The surface that this nanobody covers lies on a small (beta) subunit of the glycerol dehydratase reactivase family, from an unclassified Haladaptatus. It centres on a helix bearing methionines and acidic side chains, with neighbouring loops at its edges. The structures and binding effects described here are computed, and none has been measured.

The target sequence is: MSNTVPSLRPQILVYHHGGRCDVLDFVEYGIEEEGVPWQVERIPRDELLMVANMAAEDSRLGIGIAIGDGNPSRIVLQHERMPEEQPIFDLSSPTTTQARLLGANSARLAKRTPLKRIRE

The starting nanobody is: QVQLQESGGGLVQAGGSLRLSCAASGRTFIIRAMGWFRQAPGKEREFVTAIRRSYGYKNYADSVKGRFTISRDNAKNTAYLQMNSLKPEDTAVYYCAGAYKGILKTPEAADYWGQGTQVTVSS

Structure prediction before any mutation:
């Protein structure tokens, strides 16, 4: 696959552990609805706080998402300026609605618009 | 501003070893990945290996896995490339590269380049 290297384009980076799943799909829907470019890569590592921080560091927008498809599933939204231990969002067993909102918020963070509340 | 200076190149017999160094100077804190690329005559510059500053994660091109090892000395702002079991096809000019972001897998991802050091592996 000859996709462009993520560090060359301003994109949100989404790193996911396993195969495609509903959580990943709905994260992508949320980002797309807000009109910010993103790229998905498979990074099969379980340390999701670390993976999210790496995605943020790799992103020219400074914004990374890590998705774990284990049991429980988990998604983490991170900005490169935040400490690894203090992600913007860290959702355990997210619903598809929560995943979509997290995706939208990643794009809103890039645009500096108000974030949507994610209800538990 | 970051300047990168390679050293340690030379002539070595096949099966031998060589260690390259890349010293970074200037605003080195902005560099999140350092690595090595190489260019043989008539070929394009290709990725060899990189190490990210955070977590110390390393990536290697398939052609060098098991034979080359990248490391870094944070106190000296220096990356090292230990090359073992050298083959004639490893002959190339080796370039140190640095990147602002944590990924360095293609020449286009590099923000800074060294001047290159020649490695020649004789049969």
């Amino acid at each position: 696959m000859s996709n462009t290297v993520p560090s060359l384009r301003p994109q949100i980076l989404v790193y996911h552990h396993g195969g495609r799943c509903d959580v990943l799909d709905f994260v992508e829907y949320g980002i797309e609805e807000e009109g910010v470019p993103w790229q998905v890569e498979r990074i099969p590592r379980d340390e999701l706080l670390m993976v999210a921080n790496m995605a943020a560091e790799d992103s020219r927008l400074g914004i990374g998402i890590a998705i774990g498809d284990g049991n429980p599933s988990r998604i983490v939204l991170q900005h490169e300026r935040m400490p690894e231990e203090q992600p913007i969002f860290d959702l355990s067993s997210p619903t598809t609605t929560q995943a979509r909102l997290l995706g939208a918020n990643s794009a809103r963070l890039a645009k500096r618009t108000p974030l949507k509340r994610i209800r538990e | 501003q970051v300047q990168l200076q390679e050293s340690g190149g030379g002539l070595v017999q096949a099966g031998g070893s060589l260690r390259l160094s890349c010293a970074a100077s200037g605003r080195t804190f902005i560099i999140r990945a350092m690595g090595w690329f190489r260019q043989a005559p008539g070929k394009e510059r290709e990725f060899v290996t990189a190490i990210r500053r955070s977590y110390g994660y390393k990536n290697y091109a398939d052609s060098v896995k098991g034979r080359f090892t990248i490391s870094r000395d944070n106190a000296k702002n220096t990356a090292y490339l230990q090359m073992n079991s050298l083959k004639p096809e490893d002959t190339a000019v080796y370039y140190c590269a640095g990147a602002y972001k944590g990924i360095l897998k293609t020449p286009e991802a590099a923000d800074y380049w060294g001047q290159g050091t020649q490695v020649t592996v004789s049969s």

Residues are numbered sequentially along each chain, without an antibody numbering scheme. Every swap is in the binder, and each variant is compared with the baseline, the best design up to that point.

For R32->N, R52->Q and S54->H together, the model predicts greatly impaired binding. In the baseline, R32 in CDR1 forms a salt bridge with target E80. In CDR2, R52 pairs with target E57 and D58 while resting against M54, and S54 hydrogen-bonds to E57. The variant has no reliable placement, possibly because neutral amides give up these charge pairs with nothing to compensate.

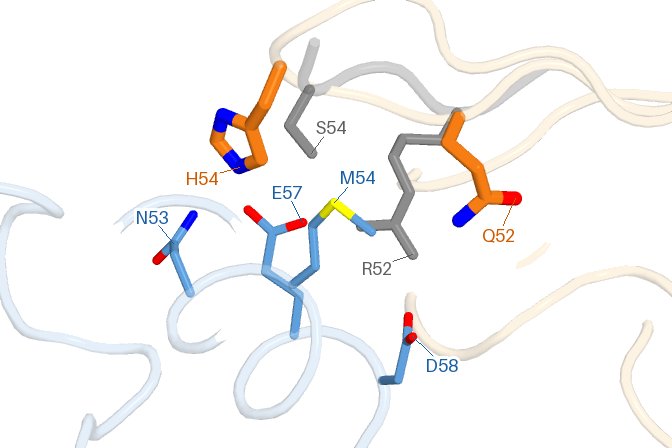
R52->Q and S54->H near target N53, M54, E57 and D58, with old side chains gray, new ones orange and target residues blue. Only one of the repeated predictions is pictured each time, with dashes for its possible hydrogen bonds; the text follows the consensus of the predictions, so the two can differ.

The binder with R52->Y, Y57->A, T106->V and D111->E is a far weaker predicted hit than the baseline. Tyrosine cannot reproduce the salt bridges of R52, and alanine removes the ring that Y57 lays against target R45 and M54. In CDR3, T106 touches target V5 and D111 grazes R60. Without a dependable pose, the loss cannot be assigned to one swap.

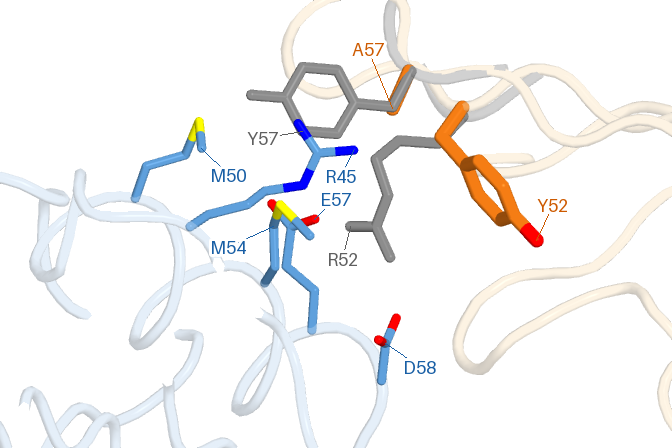
R52->Y and Y57->A near target R45, M50, M54, E57 and D58.

The variant carrying Y55->I, Y57->F, G102->K and T106->I is predicted to underperform the baseline by a wide margin. Y55 in CDR2 rests against target M50, M54 and E84 and hydrogen-bonds to N53 and E84. Isoleucine keeps the hydrophobic character but lacks the hydroxyl, a plausible cost, although the model cannot place this variant with confidence.

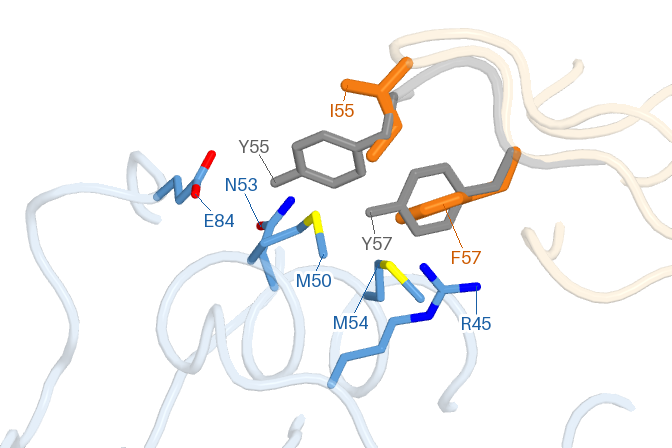
Y55->I and Y57->F near target R45, M50, N53, M54 and E84.

With R32->K, G102->N and I103->Q, computed binding is severely impaired. Lysine retains the charge that meets target E80, but glutamine puts a polar group where I103 of CDR3 nestles against target S7 and D58. Replacing glycine may also restrict the loop. The new contacts remain unresolved.

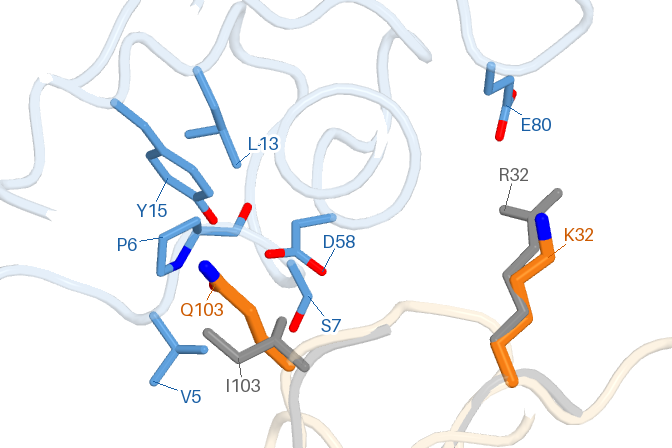
I103->Q and R32->K near target V5, S7, L13, Y15, D58 and E80.

Combining R32->P, S54->M, Y57->L and D111->E gives a weaker predicted hit. Proline cannot pair with target E80, methionine is a poor substitute for the serine hydroxyl at target E57, and leucine lacks the flat face of tyrosine. Any of these could contribute, and the pose is uncertain.

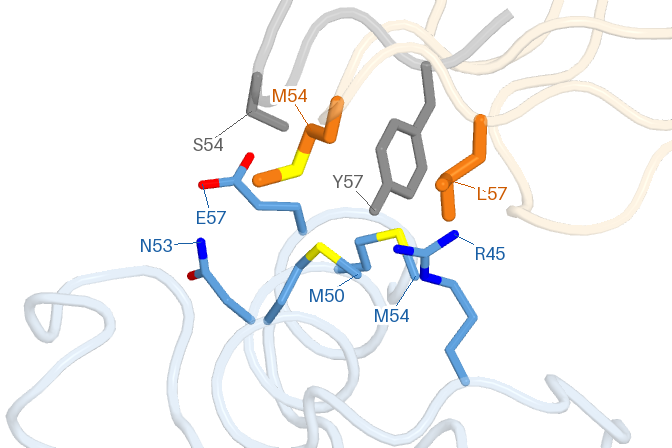
Y57->L and S54->M near target R45, M50, N53, M54 and E57.

The R52->T and T106->S variant falls far below the baseline in modelled binding. Threonine is uncharged and probably too short to reach target E57 and D58 as arginine does, while serine loses a methyl group beside target V5. The former seems the larger disturbance, but no trustworthy pose confirms it.

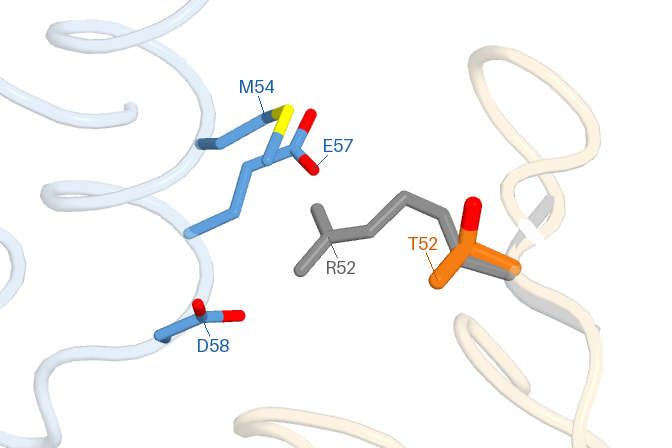
R52->T near target M54, E57 and D58.

For R52->K, S54->E, Y55->M and T106->D, the prediction is sharply impaired binding. Glutamate places a negative charge where S54 bonds to the acidic target E57, and methionine gives up the hydrogen bonds of Y55. Repulsion and lost bonding are reasonable suspects, though no convincing complex emerges.

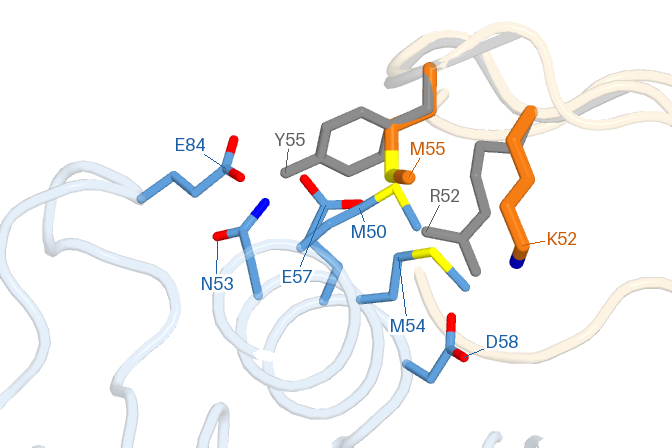
Y55->M and R52->K near target M50, N53, M54, E57, D58 and E84.

With R32->Y and Y55->E, the binder is a much weaker predicted hit, and its placement is unclear. The charge pair with target E80 is no longer possible. A carboxylate also replaces the ring lying between target methionines and E84, where it would presumably suit neither neighbour.

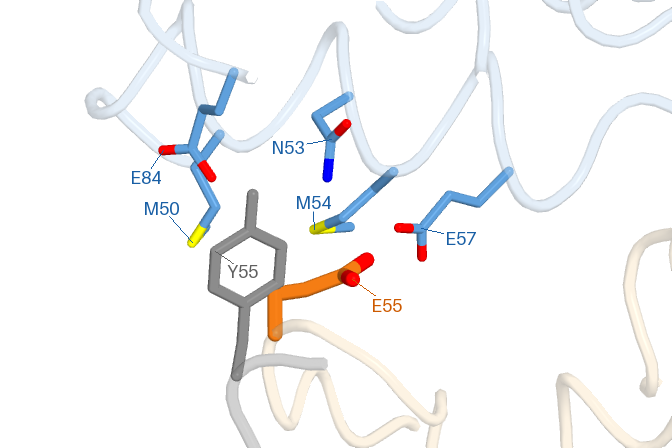
Y55->E near target M50, N53, M54, E57 and E84.

The R52->K and G102->M variant is expected to underperform the baseline badly. Lysine keeps the charge but lacks the forked guanidinium group that can span target E57 and D58. Methionine adds bulk where G102 skims those same residues. With the pose undetermined, either could be responsible.

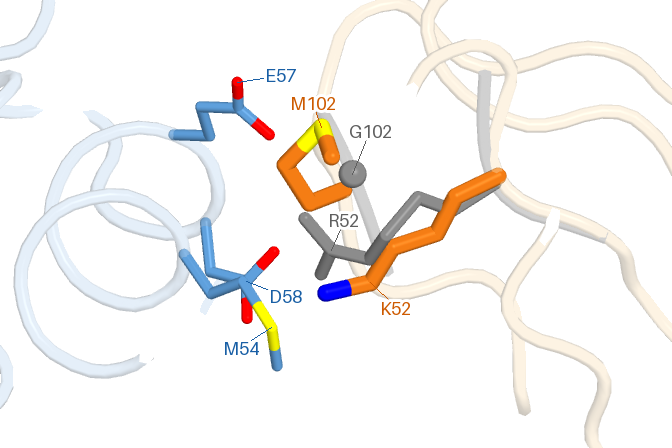
R52->K and G102->M near target M54, E57 and D58.

For R32->N, A33->S, R52->Q and A99->I, the model predicts improved binding, and this variant becomes the baseline. N32 trades the salt bridge with target E80 for a hydrogen bond to D58. Q52 stays against target M54 and hydrogen-bonds to E57 and D58, showing that neutral donors can serve these acids. S33 makes no lasting contact, and I99 only brushes target R60.

The pose also shifts. Y57 gains contact with target I43, the K101 backbone bonds to target R60, and G102 forms a backbone-to-backbone bond with target D58. Meanwhile I103 stops resting against target S7 and D58, and T106 leaves V5. Both amides were present in the first variant, so their value appears to depend on the accompanying swaps.

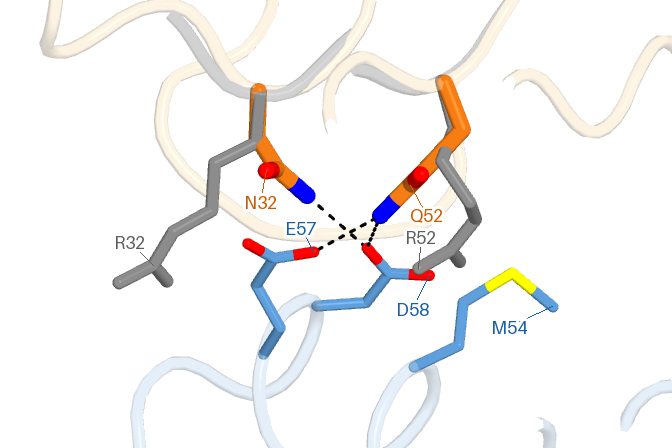
R52->Q and R32->N near target M54, E57 and D58.

Adding R53->L and S54->H yields a stronger predicted hit, and both are carried forward. Histidine preserves the hydrogen bond to target E57 and also lays its ring against that residue, which may help. Position 53 has no persistent contact before or after, though its swap could still contribute. The design now contains all the swaps of the first variant, so A33->S, A99->I or R53->L, alone or together, apparently changes how they are accommodated.

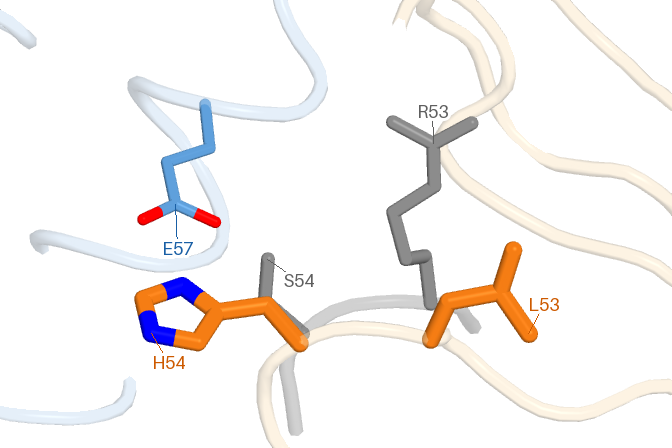
S54->H and R53->L near target E57.

The variant with I30->S and I31->V in CDR1 and K58->T in CDR2 outperforms the baseline in modelled binding and replaces it. None of these positions touches the target steadily, before or after. K105 in CDR3 newly meets target E41, but the contacts do not explain how the swaps bring this about.

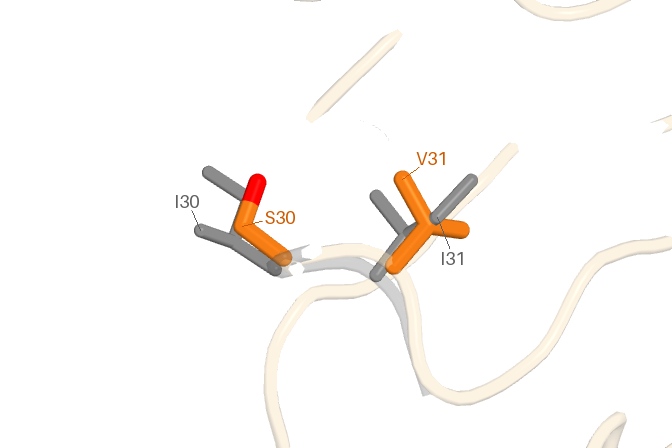
I30->S and I31->V, with no target residue close enough to be drawn.

With I99->L, K101->M, G102->K and I103->L, all in CDR3, predicted binding is heavily impaired. In the baseline, K101 forms a salt bridge with target E80, bonds to the E57 backbone and runs along D58, S59 and R60. I103 now sits against target L13, Y15, Q39 and E41. Methionine lacks the charged tip of lysine, and a side chain at 102 may disturb its backbone bond, but no reliable pose is available to check.

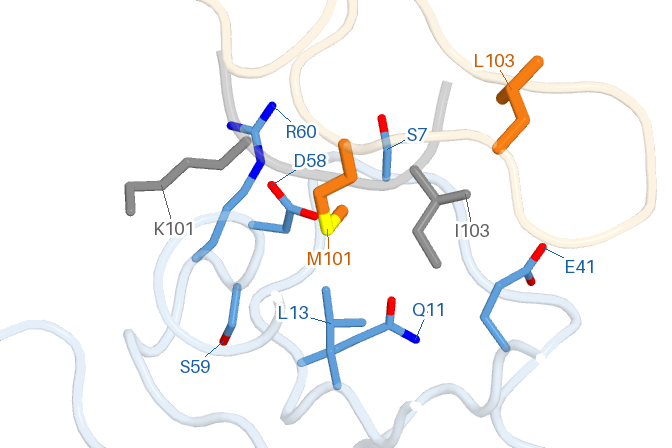
K101->M and I103->L near target S7, L13, E41, D58, S59 and R60.

The binder bearing H54->F, I99->L, Y100->R and I103->T is a far weaker computed hit. Phenylalanine cannot keep the histidine's bond to target E57, arginine brings positive charge toward target R60, and threonine offers less nonpolar surface to target L13 and Y15. These remain possible causes, since the model settles on no clear arrangement.

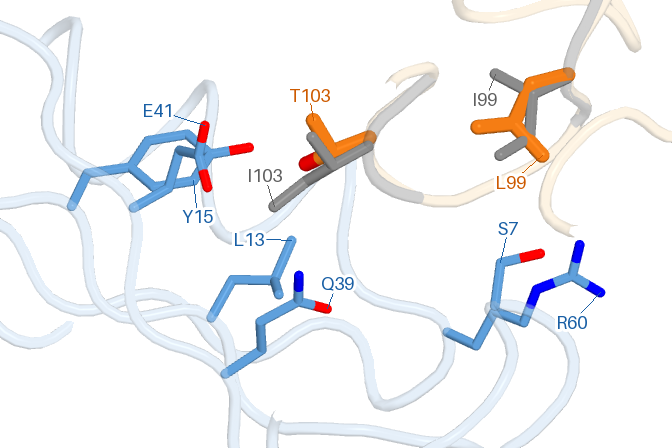
I103->T and I99->L near target S7, L13, Y15, Q39, E41 and R60.

The variant with Y57->R, K101->Y, I103->V and D111->S is predicted to trail the baseline by a long way. It removes the charges through which K101 and D111 pair with target E80 and R60, respectively. Arginine also replaces a ring lying beside target R45, inviting repulsion. Its own contacts cannot be established.

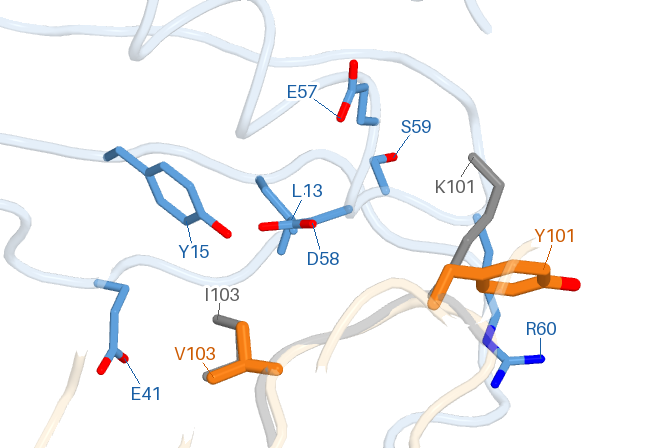
K101->Y and I103->V near target L13, Y15, E41, E57, D58, S59 and R60.

For I99->E, Y100->R and K101->R, the model predicts greatly impaired binding. E99 turns a glancing contact with target R60 into a salt bridge, and N32 gains a bond to target D58. However, R100 sets a like charge close to R60. R101 retains the pair with target E80 and adds a bond to the S59 backbone, but loses the contact with D58 and the backbone bond to R60. Repulsion and the altered fit may outweigh the gains.

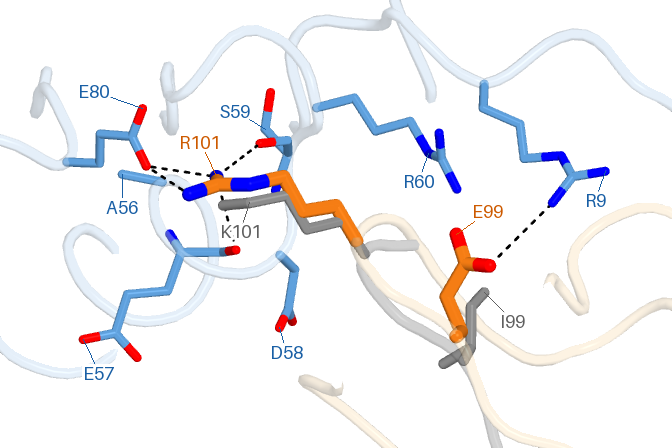
K101->R and I99->E near target R9, E57, D58, S59, R60 and E80.

The best design overall carries I30->S, I31->V, R32->N, A33->S, R52->Q, R53->L, S54->H, K58->T and A99->I. It is predicted to bind far better than the starting nanobody, with a confidently modelled interface.

Its sequence is: QVQLQESGGGLVQAGGSLRLSCAASGRTFSVNSMGWFRQAPGKEREFVTAIQLHYGYTNYADSVKGRFTISRDNAKNTAYLQMNSLKPEDTAVYYCAGIYKGILKTPEAADYWGQGTQVTVSS

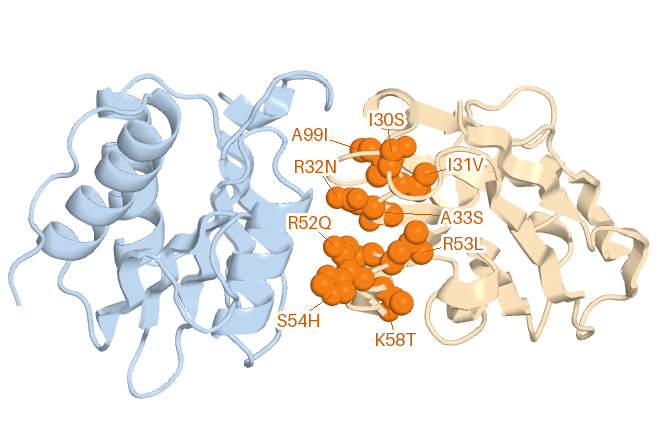
The whole final complex, with the target pale blue, the binder pale orange and side chains that differ from the start as orange spheres.

The predictions favor a binder that surrounds target E57 and D58 with hydrogen-bond donors: Q52, H54, the G102 backbone and N32, which in the final model meets the E57 backbone. They favor tyrosines at binder positions 55 and 57, covering the patch around target M50 and M54, with Y55 also bonding to N53 and E84. In CDR3, the preferred arrangement has a flexible glycine at 102, a hydrophobic I103 against target L13 and Y15, and an A109 backbone bond to target S7. Complementary charges complete it, with binder K101 facing target E80, K105 facing E41 and D111 facing R60.

The predictions argue against bulk at binder position 102, loss of either of these tyrosines, acids facing target E57 or E84, and added positive charge near target R45 or R60. Because swaps were always tested in groups, these preferences are inferences about a combination of residues, and may not hold for each one alone.